The target was a YdaT family toxin protein from Hafnia.

Target sequence: MEIKHESIRETLRAWAVETNREYVGGLVAGAYFGLGGTELFMPMSAPTAFHVNQQKLFRWLDSYTPAARQKVRELLPAILKVLPWQRKAKLLRIATREYRLRERAVEFTNSEAKAYVDAFSETVLSAYQVNESRINQPRVFH

Starting nanobody, numbered sequentially along the chain: QVQLQESGGGLVQAGGSLRLSCAASGSLSSTFISGWYRQAPGKQREFVAISGTAGTGYAGSVKGRFTISRDNAKNTVYLQMNSLEPEDTAVYYCNVYTDSQSYWGQGTQVTVSA

A model of the two together, with the target as the first chain:
């Protein structure tokens, strides 16, 4: 089950409304570097990194091109690492119905709900990494 | 407008622990981002950890060993460093991004002996 690009965009935009774009972009970029990424963002030690990195992220989120959408898919593990758990839970519910059924069937405290969502997120990330090994990259021949 | 003071560095044997502190003077927004960076002699400053109100990220080389945290009542950011290795030897810098500006501390030396 693939998480839709539009769902990622809407999730990060709603988060940015309650915070700001530099906050969202900075956390995503930091997590991306922590996962071994090197190419998508300006290094966070650079003076303009927060401004530049949010511009990159939100331009990719708003883009219809396959290349920009692939960049957002590469960022999905980083996004899931830094999303507040409630927003992560909402995003993952769109990706899987099994989480919804479990949440409805069992009363959770906030701590238990967070732990469940974080553990489930790691399972989704593991499955997503296996699927990303497939070669399915568009080529532009013009 | 924001001044940062790091402390807690020092000399420690491999396998040991240190806790770095970064006290902020001045006003921080509710959405400030804090981070830790380090620079070994002859190398570029590299990312160690970043934290917002809820999310955190870590460099792969420190994941599982280092923990970034904050105490909003004291306007202080921490880096708990466990299982230290000689390769962790560096000057550690605190960073805070608030109100569209980035602020840096002066650094604190961490030295890990074999």
């Amino acid at each position: 089950m693939e998480i839709k690009h539009e769902s990622i965009r809407e999730t990060l935009r709603a988060w940015a409304v309650e915070t700001n774009r530099e906050y969202v972009g900075g956390l995503v970029a930091g997590a991306y570097f922590g996962l071994g990424g090197t190419e998508l963002f300006m290094p966070m030690s650079a003076p303009t990194a927060f401004h530049v990195n949010q511009q990159k992220l939100f331009r990719w989120l708003d883009s219809y091109t396959p290349a920009a959408r692939q960049k957002v898919r590469e960022l999905l593990p980083a996004i899931l690492k830094v999303l507040p758990w409630q927003r992560k839970a909402k995003l993952l519910r769109i990706a899987t119905r099994e989480y919804r059924l479990r949440e409805r069937a069992v009363e959770f405290t906030n701590s238990e709900a967070k732990a469940y969502v974080d553990a489930f997120s790691e399972t989704v990330l593991s499955a997503y990494q296996v699927n990303e090994s497939r070669i399915n990259q568009p080529r532009v021949f013009h | 407008q924001v001044q940062l003071q790091e402390s807690g560095g020092g000399l420690v044997q491999a396998g040991g622990s240190l806790r770095l502190s970064c006290a902020a003077s001045g006003s921080l927004s509710s959405t400030f981002i804090s981070g830790w960076y380090r620079q070994a002699p002859g190398k570029q400053r590299e990312f160690v950890a970043i934290s917002g109100t809820a999310g955190t990220g870590y460099a792969g080389s420190v994941k599982g060993r280092f923990t970034i945290s904050r105490d909003n009542a004291k306007n202080t950011v921490y880096l708990q460093m466990n299982s230290l290795e000689p390769e962790d030897t560096a000057v550690y810098y605190c960073n805070v991004y608030t109100d569209s500006q980035s602020y840096w501390g002066q650094g604190t030396q961490v030295t890990v002996s074999a």

Every structure and binding outcome described here was predicted by computation rather than measured.

The first round changed three binder residues in CDR2: isoleucine 50 to threonine, glycine 52 to glutamine and threonine 53 to valine. Ile50 had packed against target Gly30, Gly52 had grazed target Tyr23 and Leu27, and Thr53 had formed two hydrogen bonds with target Tyr23. So altered, the binder was predicted to bind far less strongly. No reliable pose emerged, and the substitutions could not be assessed separately. The starting design remained the reference, the best design so far.

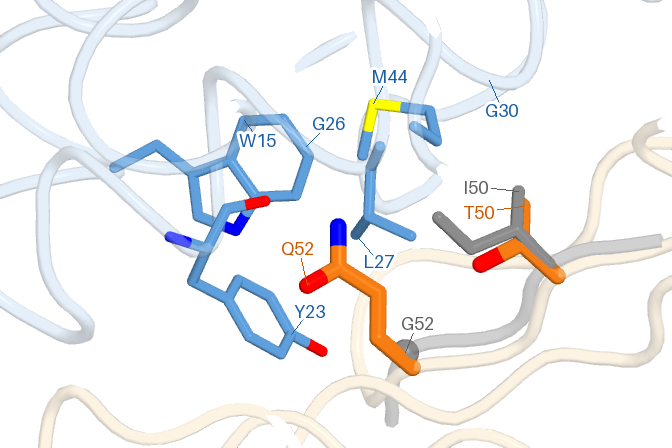
Isoleucine 50 to threonine and glycine 52 to glutamine, laid onto the earlier pose near target Tyr23, Leu27 and Gly30, with old side chains gray, new ones orange and target residues blue. The close-ups each come from a single predicted structure, whose polar contacts are dashed; some don't hold up in repeat predictions, and the text doesn't count them.

Round 2 changed threonine 53 to aspartate, again replacing the binder's hydrogen-bonding partner for target Tyr23. The modelled interface was better than that of the reference, and Asp53 was carried forward. It retained only the backbone hydrogen bond, so the contacts did not explain the gain.

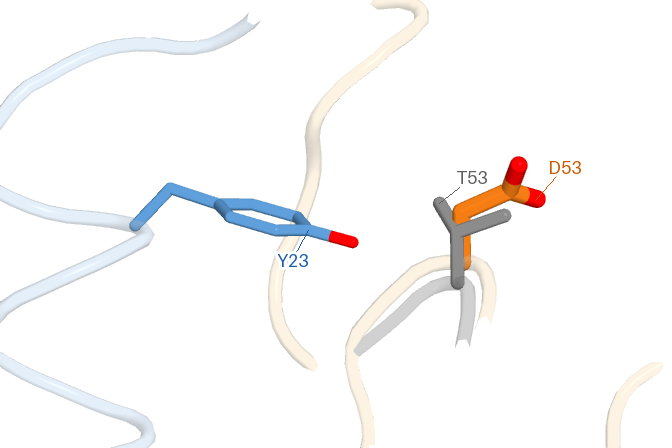
Threonine 53 to aspartate, beside target Tyr23.

Round 3 changed tyrosine 97 to valine in CDR3, where the ring had rested against target Glu22 and Phe50. Applied to the reference, this strongly disfavored predicted binding. The complex could not be modelled with confidence, perhaps because a short, branched side chain could not reach both partners.

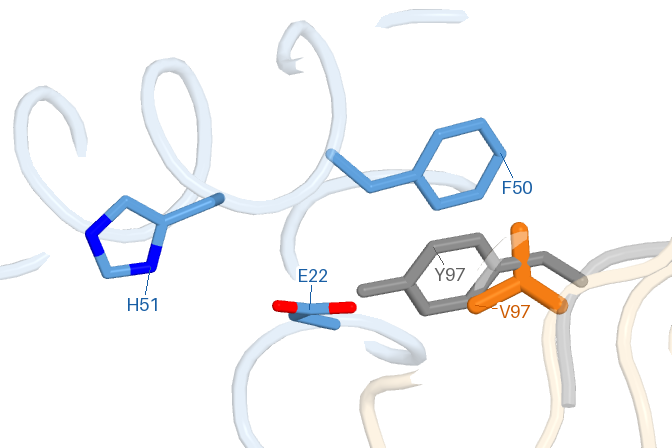
Tyrosine 97 to valine, near target Glu22, Phe50 and His51.

In round 4, CDR1 was altered by changing threonine 31 to histidine. The threonine had packed against target Thr19 and Tyr23 and hydrogen-bonded to target Asn20. The variant's predicted binding was judged better, and it became the reference. His31 kept both packing contacts but not the hydrogen bond, while binder Asp53 gained a second bond to target Tyr23. The broader imidazole ring may have covered this helical surface more fully.

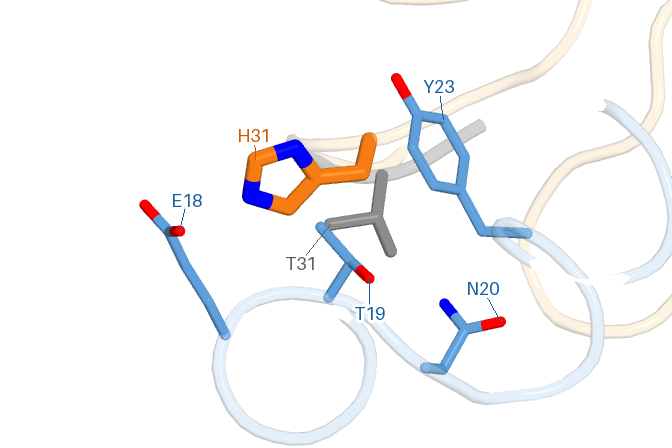
Threonine 31 to histidine, among target Glu18, Thr19, Asn20 and Tyr23.

Round 5 changed histidine 31 to serine, removing the ring that lay against target Thr19 and Tyr23. The prediction flagged a large loss of affinity and gave no dependable pose. The order of histidine, then threonine, then serine suggested that side-chain bulk mattered here more than a hydroxyl group.

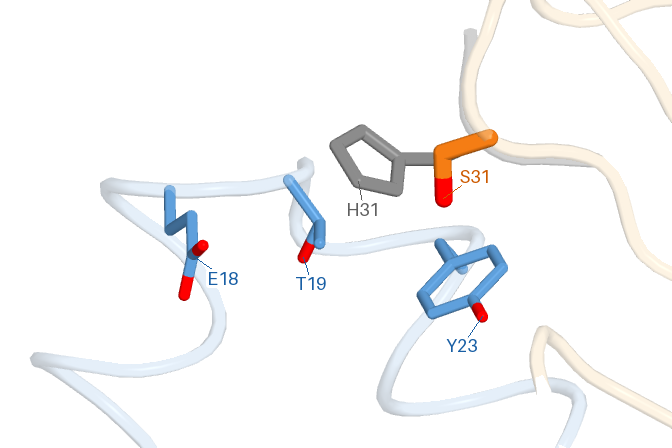
Histidine 31 to serine, laid onto the earlier pose near target Glu18, Thr19 and Tyr23.

Round 6 combined aspartate 53 to serine, glycine 55 to threonine and tyrosine 97 to histidine. On the target, Asp53 had bonded to Tyr23, Gly55 had skirted Lys81 and Val82, and Tyr97 had packed against Glu22 and Phe50. The modelled interaction lost strength against the reference. Yet Ser53 kept both hydrogen bonds, Thr55 bonded to the backbone of target Val82 and packed against it and Pro84, and His97 bonded to target Glu22 while packing against Phe50. Added hydrogen bonds thus did not ensure improvement, and no single substitution could be blamed.

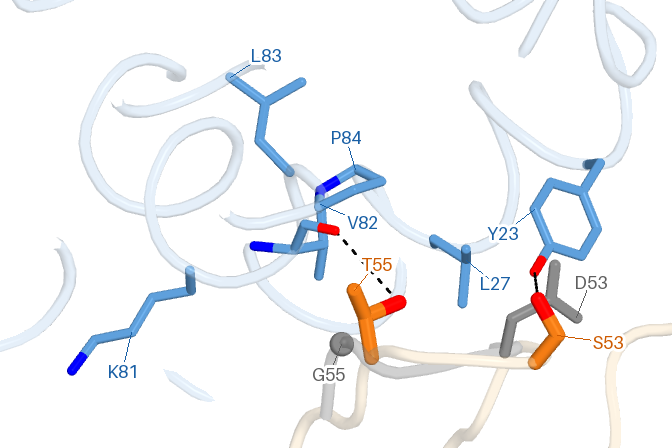
Glycine 55 to threonine and aspartate 53 to serine, with target Tyr23, Lys81, Val82 and Pro84.

Round 7 changed isoleucine 33 to leucine in CDR1, where the side chain had touched target Tyr23, Gly26, Leu27 and Phe50. With this substitution the binder was expected to bind far more strongly, and it became the reference. Leu33 kept all these partners except Gly26. In the binder framework, Tyr37 and Arg45 gained contacts with target Ser45, as did Phe47 with target Met44, while binder Ile50 and Trp104 lost packing. Moving the branch one carbon outward probably fitted the hydrophobic patch better and let the nanobody settle differently.

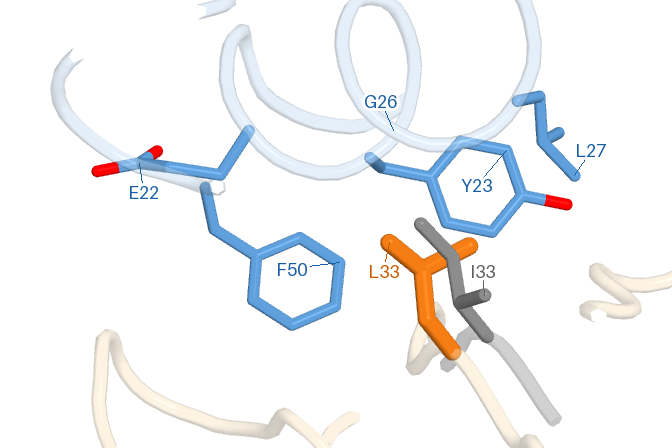
Isoleucine 33 to leucine, with target Tyr23, Gly26, Leu27 and Phe50.

Round 8 changed aspartate 53 to asparagine, neutralizing the binder residue that bonded twice to target Tyr23. The computed interface was about equal to that of the reference, which was retained. Asn53 made only the backbone hydrogen bond, suggesting that neither the charge nor the second bond was essential.

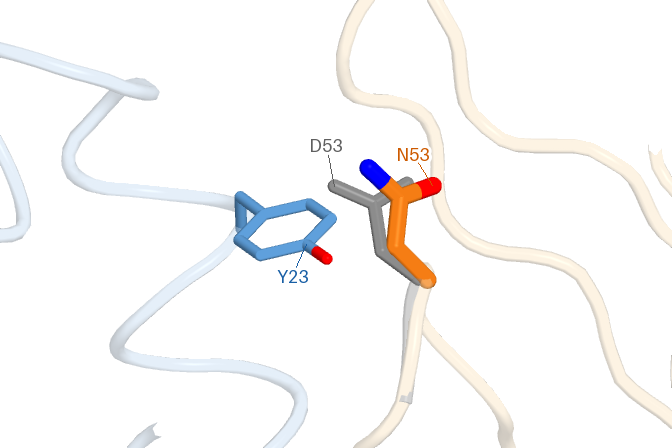
Aspartate 53 to asparagine, beside target Tyr23.

Round 9 changed only tyrosine 97 to histidine, placing a smaller ring at the binder's contact with target Glu22 and Phe50. Applied to the reference, it heavily disfavored predicted binding, and no credible pose was obtained. In this setting, the more polar imidazole apparently could not replace the packing of tyrosine.

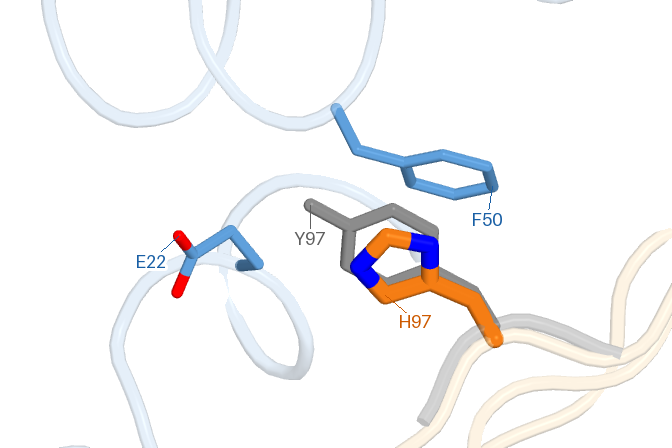
Tyrosine 97 to histidine, laid onto the earlier pose near target Glu22 and Phe50.

Round 10 changed serine 100 to glutamate, at a CDR3 position that had only brushed target Glu22. Predicted binding was judged about equivalent, and serine was kept. Glu100 brought a like charge close to target Glu22, but exposure to solvent may have softened the repulsion.

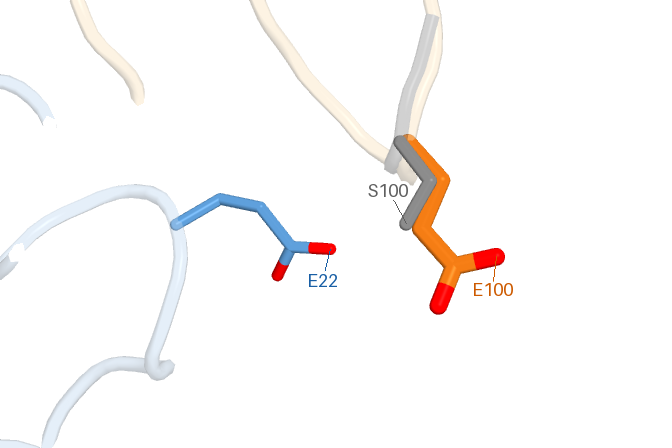
Serine 100 to glutamate, near target Glu22.

Round 11 changed serine 102 to aspartate, also in CDR3, where the serine had lain at the edge of target Phe50. This was flagged as a predicted loss of affinity. Asp102 made only glancing contact with target Pro47 and Phe50. A carboxylate beside these nonpolar rings may have shed water without finding a compensating partner.

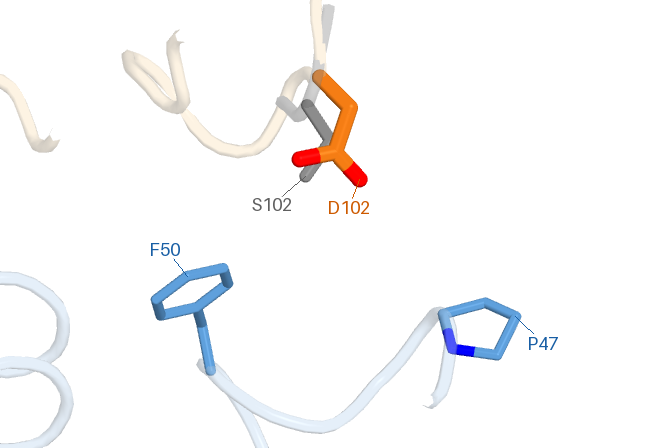
Serine 102 to aspartate, near target Pro47 and Phe50.

Round 12 changed leucine 33 to tyrosine, at the binder's contact with target Tyr23, Leu27 and Phe50. The predicted interaction lost much of its strength, and its geometry was uncertain. A large, rigid ring with a polar tip probably could not fit the space that had suited leucine.

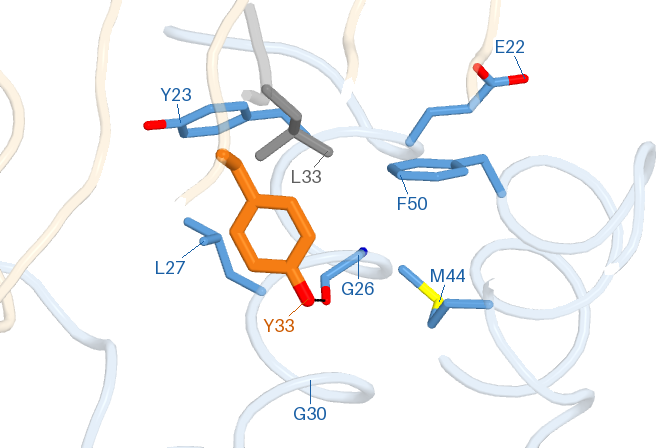
Leucine 33 to tyrosine, among target Tyr23, Gly26, Leu27 and Phe50.

Round 13 combined glycine 55 to histidine, glycine 57 to isoleucine and serine 102 to phenylalanine. All three had touched the target lightly: Gly55 at Leu27 and Val82, Gly57 at Gly30 and Ala31, and Ser102 at Phe50. With these substitutions the binder was predicted to bind far less strongly. On the target, His55 bonded to the Val82 backbone and packed against Val82 and Pro84, Ile57 covered Leu27, Gly30, Ala31 and Val82, and Phe102 met Phe50. However, binder Phe47 and Ile50 lost packing against target Gly30 and Gly26, and binder Tyr58 lost its backbone bond to target Gly34. The combined bulk may have lifted the binder from this helix.

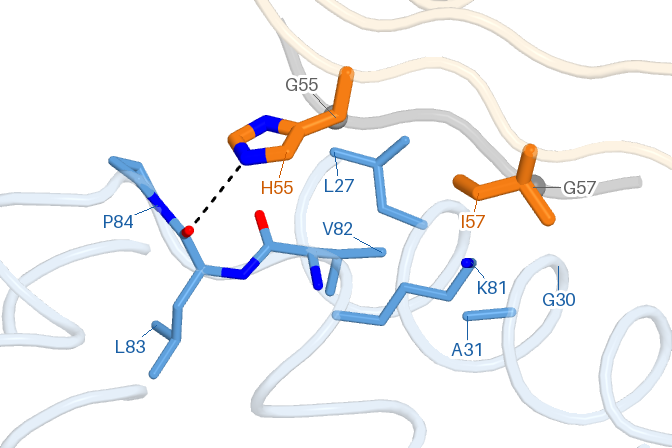
Glycine 55 to histidine and glycine 57 to isoleucine, with target Leu27, Gly30, Ala31, Val82 and Pro84.

Round 14 changed serine 102 to asparagine, again at the margin of target Phe50. The modelled interface roughly matched that of the reference, which stood. Asn102 grazed target Pro47 and Phe50 just as aspartate had, implying that charge rather than size had caused the loss in round 11.

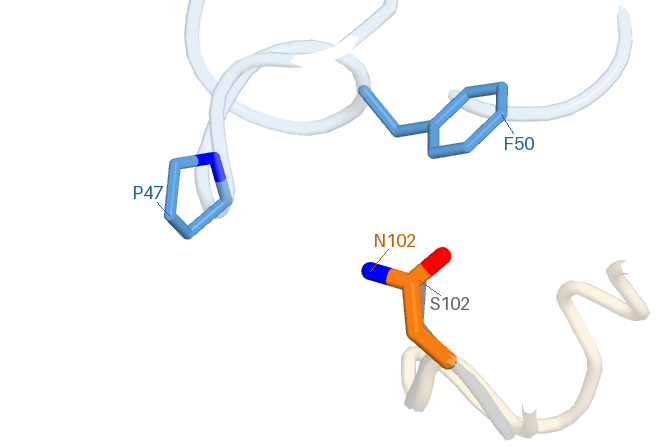
Serine 102 to asparagine, near target Pro47 and Phe50.

Round 15 changed aspartate 53 to glutamate, lengthening the binder residue that bonded to target Tyr23. Applied to the reference, this was about neutral for predicted binding and was not adopted. Like asparagine, Glu53 kept only the backbone hydrogen bond, which seemed to tolerate different side chains.

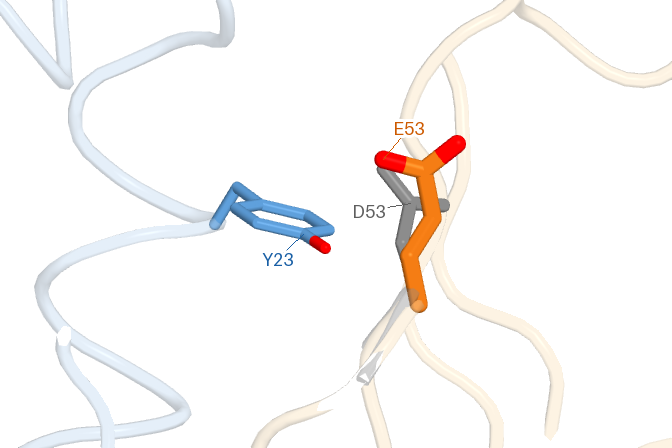
Aspartate 53 to glutamate, beside target Tyr23.

Round 16 changed glycine 55 to phenylalanine, where the binder had made slight contact with target Leu27 and Val82. Predicted binding was judged essentially equivalent, and the reference was retained. Phe55 packed against target Ala31, Lys81 and Val82, but binder Tyr58 lost its bond to target Gly34, and binder Ile50 shifted from target Gly26 to Leu27. Gains and losses may have cancelled. Bulk at position 55 alone therefore seemed unlikely to explain round 13.

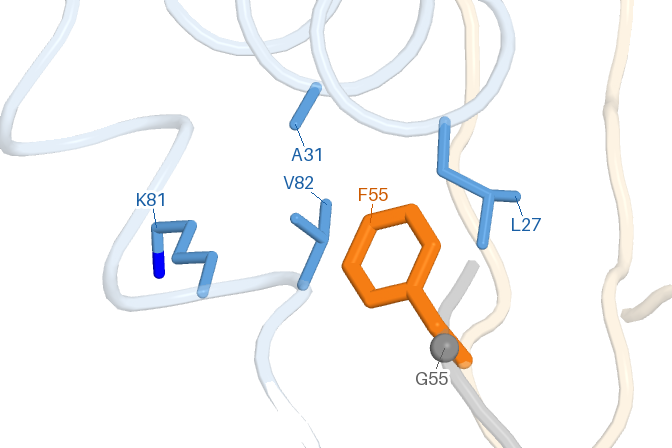
Glycine 55 to phenylalanine, with target Leu27, Ala31, Lys81 and Val82.

Round 17 combined glycine 55 to alanine, glycine 57 to alanine and tyrosine 97 to histidine. The glycines had skimmed target Leu27, Val82, Gly30 and Ala31, and the tyrosine had packed against target Glu22 and Phe50. The prediction flagged a gain in affinity, and all three were adopted. Ala55 packed against target Leu27 and Val82, and Ala57 against target Gly30 and Ala31. His97 kept the tyrosine's partners and added a hydrogen bond to target Glu22, although binder Tyr58 lost its bond to target Gly34. Since His97 alone had fared poorly on the same reference, the alanine pair evidently made the difference, perhaps by filling shallow gaps and steadying CDR2. Whether both were needed, or histidine itself helped, remained unresolved.

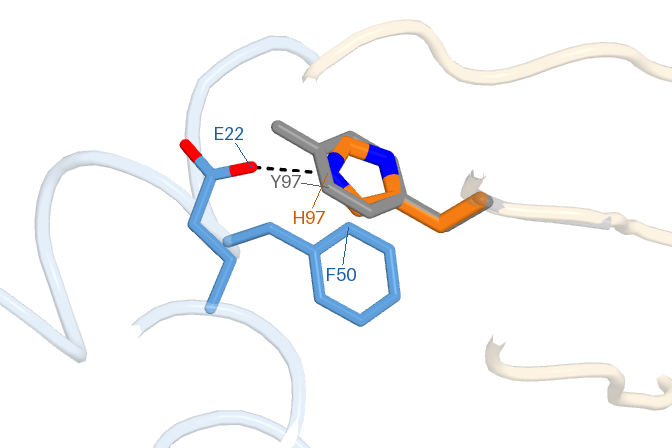
Tyrosine 97 to histidine, beside target Glu22 and Phe50.

This variant was the best overall, with a confidently modelled interface and predicted binding far better than at the start. It carried His31, Leu33, Asp53, Ala55, Ala57 and His97.

Final sequence: QVQLQESGGGLVQAGGSLRLSCAASGSLSSHFLSGWYRQAPGKQREFVAISGDAATAYAGSVKGRFTISRDNAKNTVYLQMNSLEPEDTAVYYCNVHTDSQSYWGQGTQVTVSA

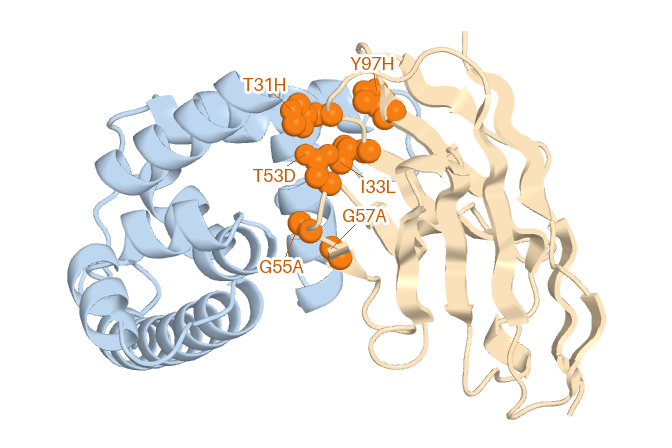
The whole final complex, with the target pale blue, the binder pale orange and side chains differing from the start as orange spheres.

Overall, the predictions favored a binder fitted closely to the target's helical face around Tyr23 and to nearby Phe50, supported by framework Tyr37, Arg45 and Phe47 against the target loop at Met44 and Ser45. Binder position 33 favored leucine over isoleucine, and position 31 a histidine ring against target Thr19 and Tyr23. Position 53 accepted aspartate, asparagine or glutamate, each keeping a backbone bond to target Tyr23. Position 97 favored a ring spanning target Glu22 and Phe50, either tyrosine or, when accompanied by alanines at 55 and 57, histidine. The predictions argued against serine at 31, tyrosine at 33, valine or unaccompanied histidine at 97, aspartate at 102, and enlarging positions 55, 57 and 102 together.